The target was the beta-barrel assembly-enhancing protease from Actinomycetes, and the binder was a helical minibinder of 66 residues. All structures and effects described here came from computation, and none was measured in an experiment.

Target sequence: MSDSTFEAFRRAEALVSNGRPLDALRELRPVLDAEPDLPSVVQLAGRAYLNSAQFRRAEEAFSRLIEMDPSDHYSLFALGKTLQRQGRFSEAITKLRLAVAMSPLPEYQEALGEVSARLALGRGDAQAGN

Starting design: SEREAFRKAVLRFLRDAHERGYITDEEYERFRDEVEKGFAGPIPDEDLVAFYEMLAGFVAKQIAKQ

Here is the predicted structure of the unmutated complex.
Amino acid sequence: MSDSTFEAFRRAEALVSNGRPLDALRELRPVLDAEPDLPSVVQLAGRAYLNSAQFRRAEEAFSRLIEMDPSDHYSLFALGKTLQRQGRFSEAITKLRLAVAMSPLPEYQEALGEVSARLALGRGDAQAGN
Amino acid sequence: SEREAFRKAVLRFLRDAHERGYITDEEYERFRDEVEKGFAGPIPDEDLVAFYEMLAGFVAKQIAKQ
């Protein structure tokens, strides 16, 4: 990674962390052009897409990261959250369970609990509707 | 048990991929450890199958890069 590309990456990181995902994606454009397969770049783009509600692009980014490293528990967690944001709770719970099994971080466990509760309520609502 | 037989099969798959040079020492150790944690925990069998499919896909891509 060149010095200017690295500086743009660092600015994009800060922008995502400060709740400015669209600005981060603007900074990331030349970084993605130069380093389209670098895991740190793909992850930051995925986070920016997720935080800007571009769920299909976020899903693509995190799925690529998992293909690059099936033990990437953060990307499993982030994919799970991306699926949850799309209302795809059954798919989300599989990813979140794997993430928790690999690393039982409090944030992962909370997300798993949220999706589990949504699935239980969905089953209850369907039964009540009968 | 079927779960134990599956655990042994997944571990054998990783060992064979490692011996053939398709995954590095670091990848083998890391994937092996995650497999052991997954099977030791309360994860349903269907999620462990999904994890195996992810590992198999990774190895297949390493083979294709040769």
């Amino acid at each position: 990674m060149s010095d200017s590309t690295f500086e743009a990456f660092r600015r994009a990181e800060a922008l995502v962390s400060n709740g400015r995902p669209l600005d981060a994606l603007r900074e990331l454009r030349p970084v993605l052009d130069a380093e389209p397969d670098l895991p740190s770049v793909v992850q930051l783009a995925g986070r920016a897409y997720l935080n800007s509600a571009q769920f299909r692009r976020a899903e693509e980014a995190f799925s690529r990261l998992i293909e690059m490293d099936p033990s990437d528990h953060y990307s499993l967690f982030a994919l799970g959250k991306t699926l949850q944001r799309q209302g795809r709770f059954s798919e989300a719970i599989t990813k979140l369970r794997l993430a928790v099994a690999m690393s039982p971080l409090p944030e992962y466990q909370e997300a798993l609990g949220e999706v589990s509760a949504r699935l239980a309520l969905g089953r209850g609502d369907a039964q009540a509707g009968n | 048990s079927e779960r134990e037989a599956f655990r042994k099969a997944v571990l054998r798959f990783l060992r064979d991929a490692h011996e053939r040079g398709y995954i590095t020492d670091e990848e083998y150790e890391r994937f092996r450890d995650e497999v052991e944690k997954g099977f030791a925990g309360p994860i349903p069998d269907e999620d462990l199958v999904a994890f195996y499919e992810m590992l198999a896909g990774f190895v297949a891509k390493q083979i294709a890069k040769q």

The binder sat across a target loop, Asp69 to Ser71, and the helices near it. From binder helix 2, Arg30 formed a salt bridge with target Asp69 and a hydrogen bond to Ser71, while the binder's Glu34 and Lys37 met target Met102. Binder Phe31 joined Phe51, Met54, Leu55 and Phe58 of helix 3 in a hydrophobic cluster around target Pro70.

In the binder loop between those helices, Ile43 rested on target Ala101 and Pro44 on target Arg97. Helix 3 also made a salt bridge toward each end, from Asp47 to target Arg97 and from Lys61 to target Glu67. Each round made one swap in the template, meaning the best binder up to that point.

## Round 1: position 44

Swapping proline 44 to tyrosine lowered predicted affinity. The proline had lain against target Arg97, and with tyrosine the binder could not be placed reliably. Proline restricts the backbone, so its loss may have loosened the binder loop. The starting design remained the template.

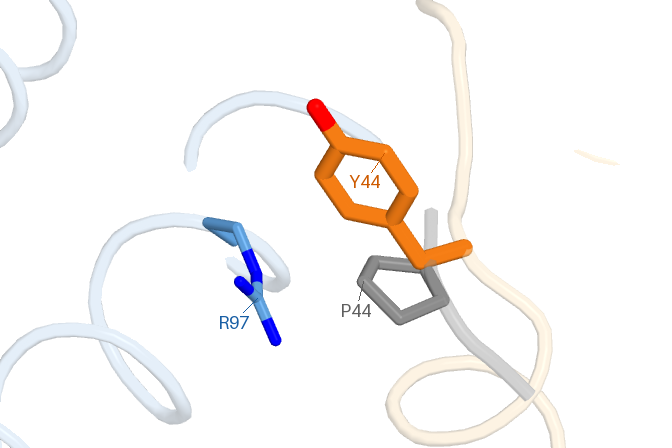
Proline 44 to tyrosine beside target Arg97, with the old side chain in gray, the new one in orange and the target in blue. Throughout, dashed lines are the polar contacts of just the one model drawn; a bond that most other predictions lack is treated as absent in the text.

## Round 2: position 54

Methionine 54 to tyrosine was predicted to be strongly deleterious. From helix 3, the methionine had fitted among target Ile66, Pro70 and Leu76, whereas the variant had no dependable binding mode. A flexible chain could probably follow this hydrophobic surface in a way that a rigid, hydroxyl-tipped ring could not.

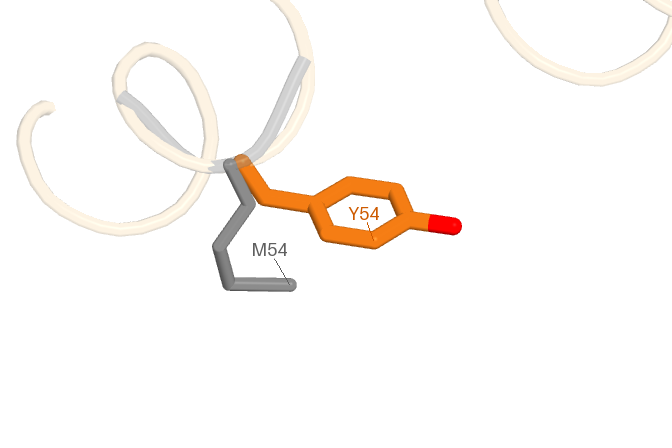
Methionine 54 to tyrosine, with the old binder laid onto the new pose and no target residue near enough to draw.

## Round 3: position 30

With arginine 30 changed to methionine, predicted affinity fell sharply. Methionine offered neither the charge that had paired with target Asp69 nor a hydrogen bond donor for target Ser71, and the modelled complex became uncertain. This suggested that helix 2 relied on a polar link to the target loop.

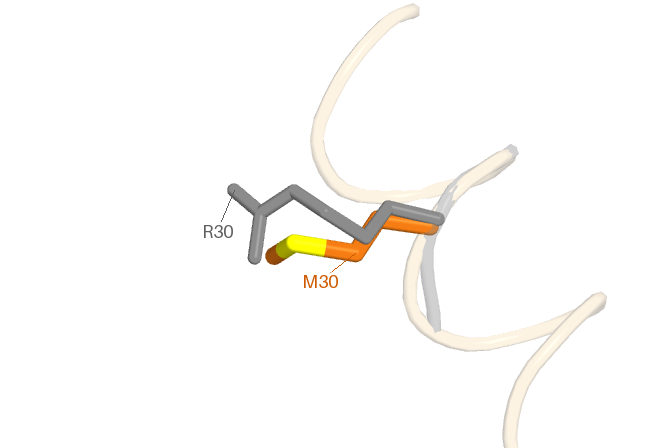
Arginine 30 to methionine, with the old binder superposed on the new pose and no target residue in range.

## Round 4: position 31

The swap of phenylalanine 31 to lysine brought a large fall in predicted affinity. The ring had covered target Pro70 and Ser71 from helix 2, and no trustworthy arrangement emerged without it. Lysine likely removed a broad packing face while bringing a charge to the edge of the hydrophobic cluster.

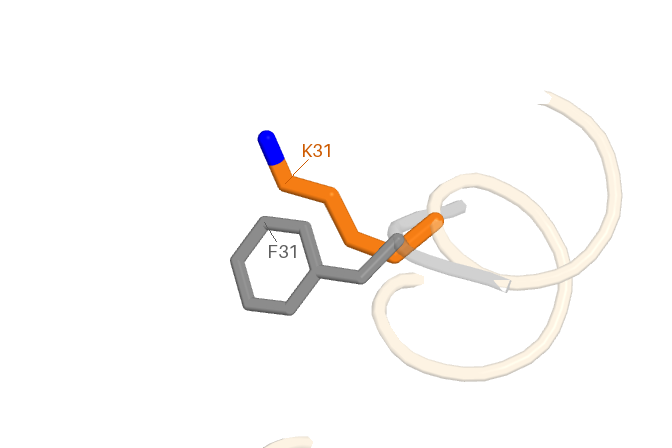
Phenylalanine 31 to lysine, with the old binder overlaid on the new pose and the target too distant to show.

## Round 5: position 58

Changing phenylalanine 58 to leucine was predicted to be highly deleterious. In the template, this helix 3 residue lay against target Met68 and Pro70, but the leucine variant's placement was unresolved. Hydrophobic character alone seemed insufficient here, and the flat shape of the ring may have mattered more.

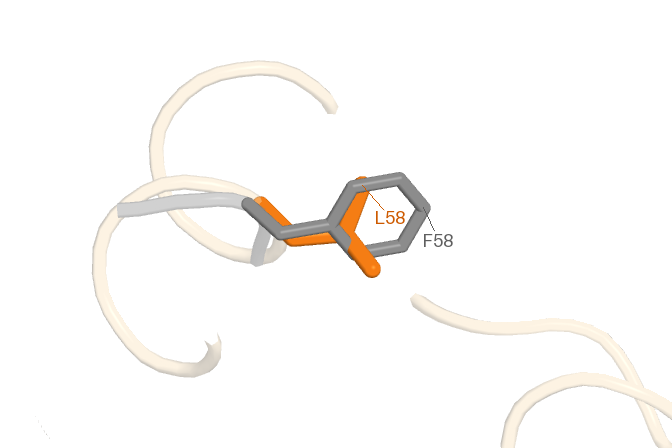
Phenylalanine 58 to leucine, with the old binder fitted onto the new pose and no target residue close by.

## Round 6: position 30

Arginine 30 to glycine cut predicted affinity steeply. No side chain remained to reach target Asp69 or Ser71, and the binder's position was again in doubt. Glycine can also destabilize a helix, but since helix-friendly methionine had fared badly too, the lost polar contacts were the simpler explanation.

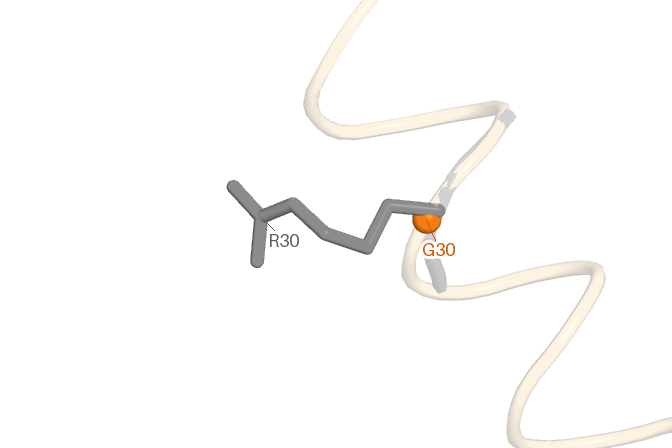
Arginine 30 to glycine, with the old binder aligned to the new pose and no target residue within drawing distance.

## Round 7: position 44

When proline 44 was swapped to serine, predicted affinity fell a long way. The prediction gave no firm geometry to compare with the proline's contact on target Arg97. Small, polar serine presumably supplied neither the loop stiffness nor the nonpolar surface of proline. The template was still the starting design.

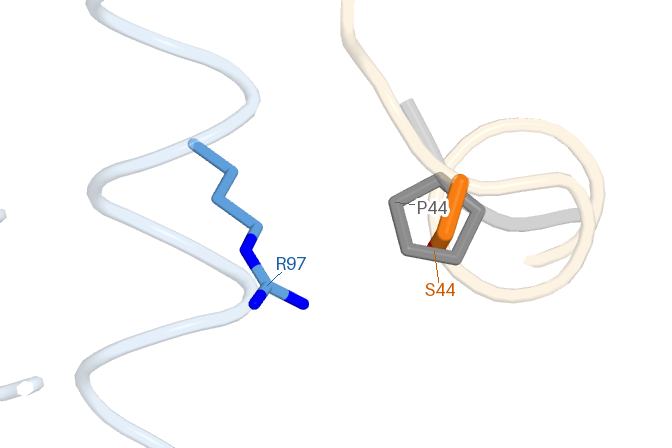
Proline 44 to serine, shown with target Arg97.

## Round 8: position 41

Glycine 41 to serine was predicted to be strongly beneficial. The glycine, in the binder loop, had made no lasting contact, and the serine only grazed target Ala101. The larger changes lay elsewhere: binder Ile43 moved from target Ala101 to Arg97, and binder Met54 gained packing against target Lys95 and Leu98.

Serine allows fewer backbone conformations than glycine, so it may have steadied the loop and seated helix 3 more closely. The Ser41 variant became the template.

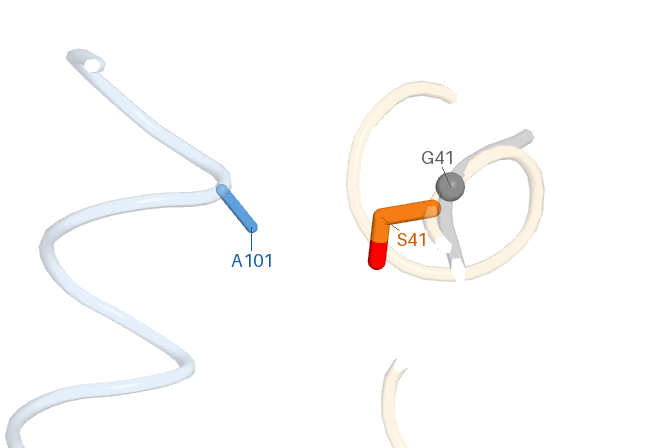
Glycine 41 to serine, shown with target Ala101.

## Round 9: position 44

On the new template, proline 44 to aspartate caused a large drop in predicted affinity. A carboxylate might have paired with target Arg97, against which the proline had rested, but no convincing complex was obtained. The position appeared to need proline's shape and packing more than a complementary charge.

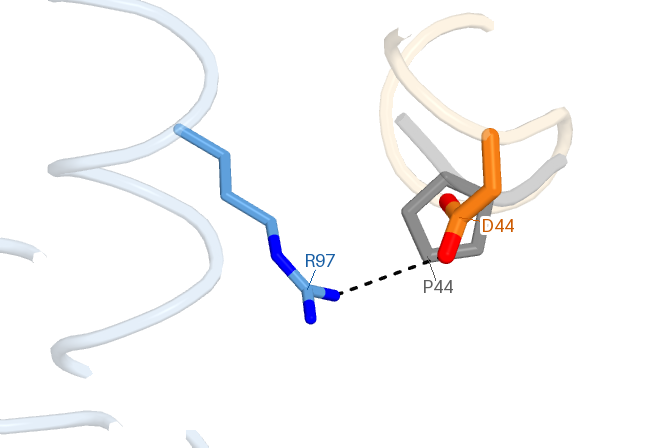
Proline 44 to aspartate, with target Arg97 alongside.

## Round 10: position 31

Predicted affinity fell heavily on swapping phenylalanine 31 to valine. The ring's contacts with target Pro70 and Ser71 gave way to an ill-defined interface. Valine kept the site nonpolar, but it is short and a poor helix former. Taken with the lysine result, this pointed to a need for a large hydrophobic face.

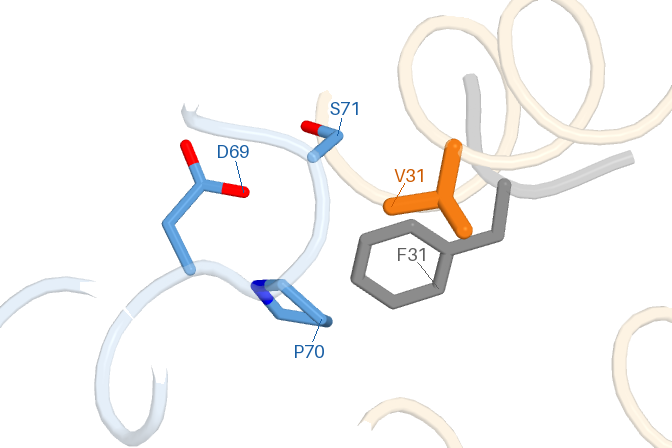
Phenylalanine 31 to valine near target Asp69, Pro70 and Ser71.

## Round 11: position 58

Phenylalanine 58 to aspartate was predicted to be severely deleterious. The variant did not settle reliably on the target. A short, charged side chain was probably unable to replace the ring's cover over target Met68 and Pro70, and the acidic target residues Glu67 and Asp69 may also have repelled it.

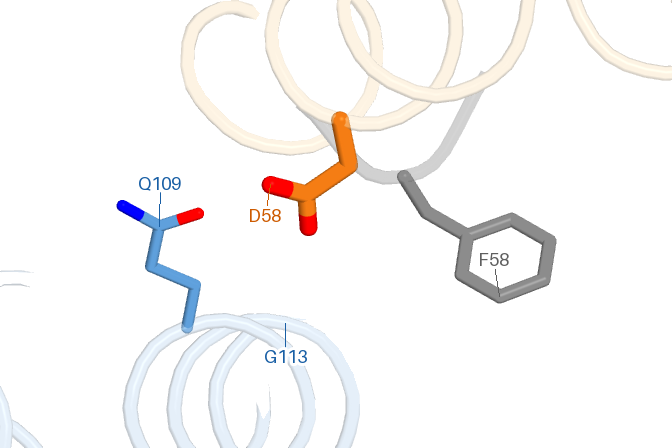
Phenylalanine 58 to aspartate, with the old binder laid onto the new pose and target Gln109 and Gly113 drawn.

## Round 12: position 47

Swapping aspartate 47 to tryptophan greatly reduced predicted affinity. Early in helix 3, the aspartate had packed against target Thr94, hydrogen bonded to it and formed a salt bridge with target Arg97. The tryptophan variant had no secure placement. Lost charge pairing and added bulk were both plausible causes, and this swap could not separate them.

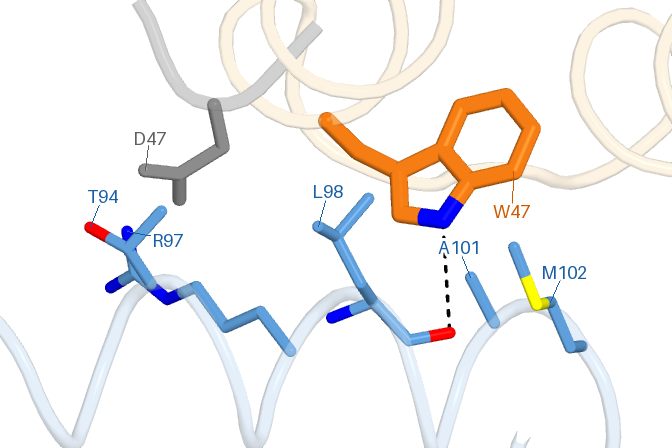
Aspartate 47 to tryptophan among target Thr94, Arg97, Leu98, Ala101 and Met102.

## Round 13: position 58

After phenylalanine 58 was changed to isoleucine, predicted affinity was far below the template's. No well-defined interface replaced the ring's packing on target Met68 and Pro70. Isoleucine thus echoed leucine, strengthening the inference that a branched aliphatic group could not stand in for a planar ring here.

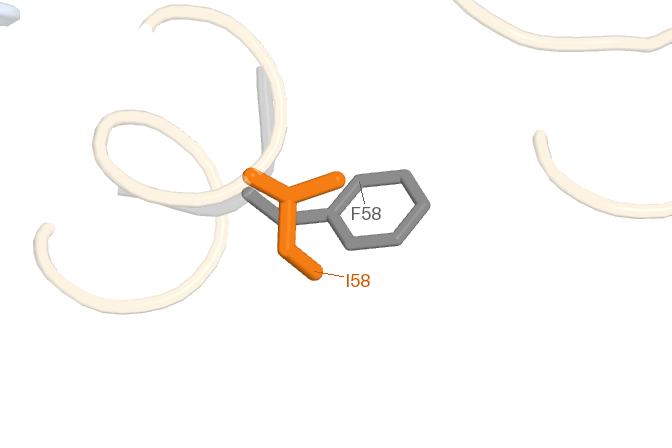
Phenylalanine 58 to isoleucine, with the old binder superposed on the new pose and no target residue close enough to appear.

## Round 14: position 51

The swap of phenylalanine 51 to tyrosine was predicted to be strongly deleterious. The new ring on helix 3 met the same target residues, Pro70, Leu98 and Met102, and binder Arg30 even gained packing against target Ser71. The contacts therefore did not explain the loss. One possibility was the cost of burying a hydroxyl group in nonpolar surroundings.

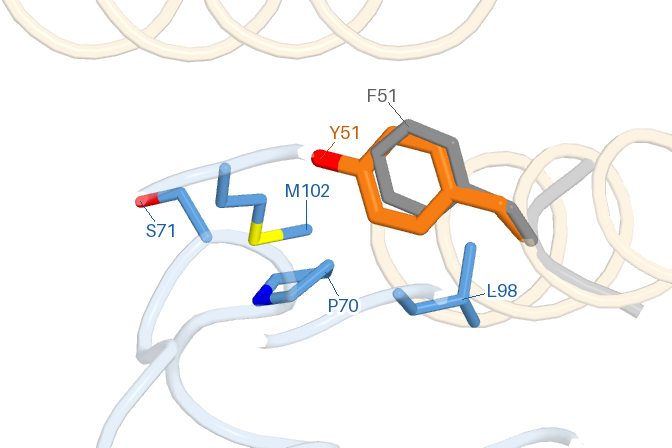
Phenylalanine 51 to tyrosine, with target Pro70, Ser71, Leu98 and Met102.

## Round 15: position 37

Lysine 37 to leucine sent predicted affinity down sharply. From helix 2, the lysine had donated a hydrogen bond to the backbone of target Met102, and with leucine the binding mode was uncertain. The shorter, branched side chain may have lacked the reach or polar tip that suited this spot. The template still differed from the start only by Ser41.

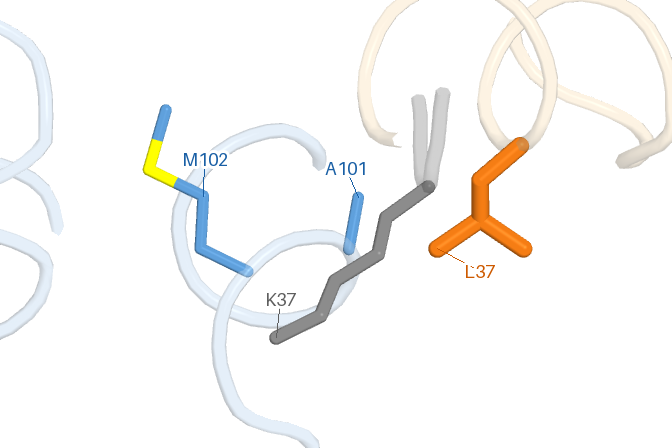
Lysine 37 to leucine beside target Ala101 and Met102.

## Round 16: position 38

Changing glycine 38 to alanine raised predicted affinity. Both residues made only glancing contact with target Ala101, so the contacts offered no explanation. Alanine favors a helix much more than glycine does, and it may have firmed up this part of helix 2. Ala38 joined Ser41 in the template.

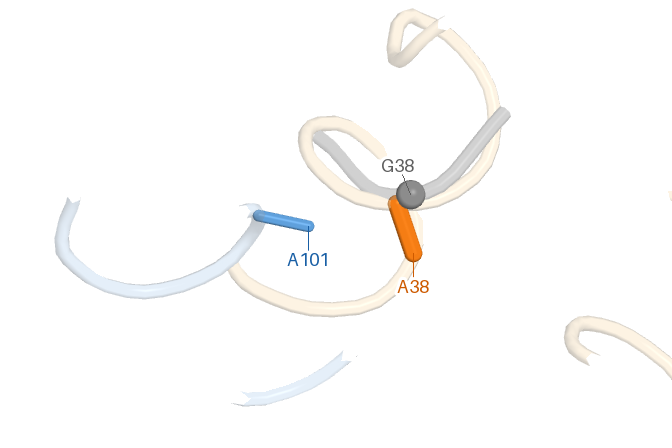
Glycine 38 to alanine, with target Ala101 alongside.

## Round 17: position 34

With glutamate 34 swapped to alanine, predicted affinity rose substantially. Alanine kept the glutamate's packing against target Met102. One turn along helix 2, binder Lys37 exchanged its hydrogen bond to that methionine's backbone for packing against the residue.

A small nonpolar group probably suited the methionine better than a carboxylate, which is costly to shield from water. The result also suggested that the lysine's hydrogen bond was not essential. Ala34 was carried forward with Ala38 and Ser41.

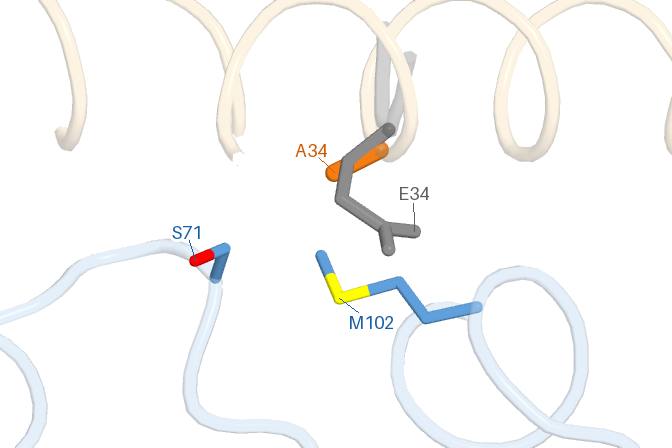
Glutamate 34 to alanine, shown with target Ser71 and Met102.

## Round 18: position 58

Phenylalanine 58 to histidine was predicted to be about neutral. Histidine preserved the packing on target Met68 and Pro70 and added hydrogen bonds to the backbone of target Glu67 and Met68. Binder Lys61 also gained packing against target Glu67.

Set beside leucine, isoleucine and aspartate, this implied that a flat aromatic ring was the important feature. The new hydrogen bonds may only have repaid the cost of taking a more polar ring out of water. The template kept Phe58.

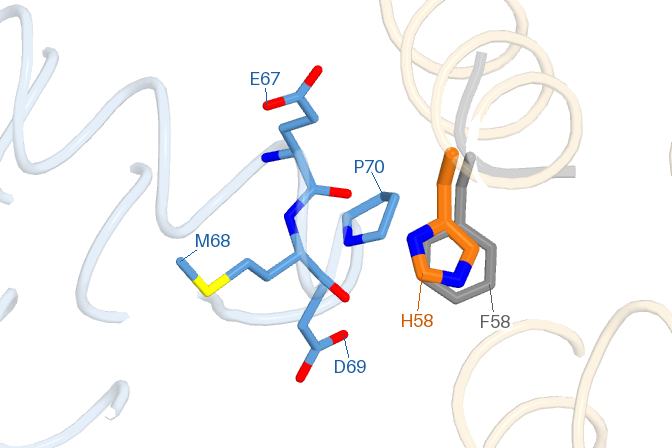
Phenylalanine 58 to histidine near target Glu67, Met68, Asp69 and Pro70.

## Round 19: position 44

Predicted affinity fell when proline 44 was changed to leucine. Leucine still lay against target Arg97, and new packing appeared from binder Ile43 to target Ala101 and from binder Asp47 to target Arg97. However, binder Met54 lost touch with target Leu76 and Lys95, hinting that the loop influenced how helix 3 sat.

Leucine and tyrosine had cost their templates less than serine and aspartate, perhaps because they retained more nonpolar surface. None matched proline, which stayed.

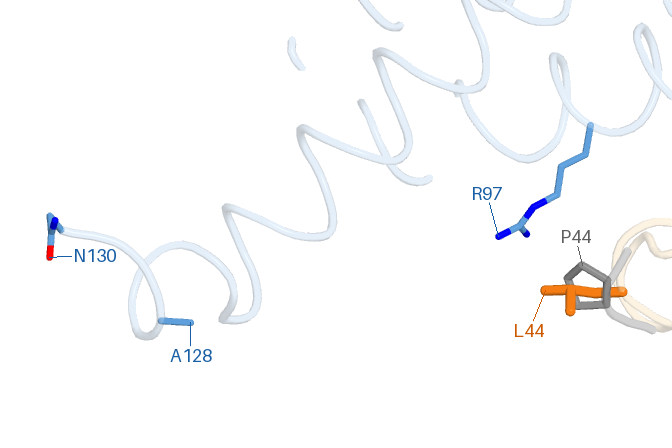
Proline 44 to leucine, with target Arg97, Ala128 and Asn130.

## The final template

The best design in the series carried glutamate 34 to alanine, glycine 38 to alanine and glycine 41 to serine. Its predicted affinity was far above that of the start, and its interface was modelled with confidence. In that model, binder Ser41 rested against target Ala101, and binder Met54 lay among target Pro70, Leu76, Lys95 and Leu98. Binder Arg30 kept its salt bridge to target Asp69, without the hydrogen bond to Ser71.

Final design: SEREAFRKAVLRFLRDAHERGYITDEEYERFRDAVEKAFASPIPDEDLVAFYEMLAGFVAKQIAKQ

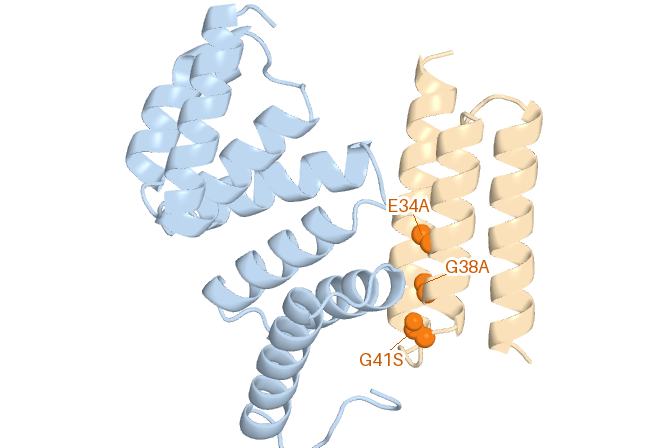
The whole final complex, with the target in pale blue, the binder in pale orange and the side chains that differ from the start as orange spheres.

## What the target wanted from a binder

The predictions favored a closely fitted hydrophobic cluster around target Pro70, with phenylalanine at binder positions 31 and 51, flexible methionine at 54 and a flat ring, phenylalanine or histidine, at 58. On either side, they favored binder Arg30 opposite target Asp69 and binder Asp47 opposite target Thr94 and Arg97. Binder Leu55 and Lys61 also made contacts but were never varied.

Near target Ala101 and Met102, the predictions preferred alanine at binder positions 34 and 38, the long lysine at 37 and serine at 41. Proline was the preferred residue at binder position 44, against target Arg97.

The choices predicted to be worth avoiding in the binder were glycine at 38 or 41, glutamate at 34, leucine at 37, tyrosine at 51 or 54, and side chains without a ring at 31 or 58. Removing the charge at 30 or 47, or replacing Pro44, lowered predicted affinity in every form tried.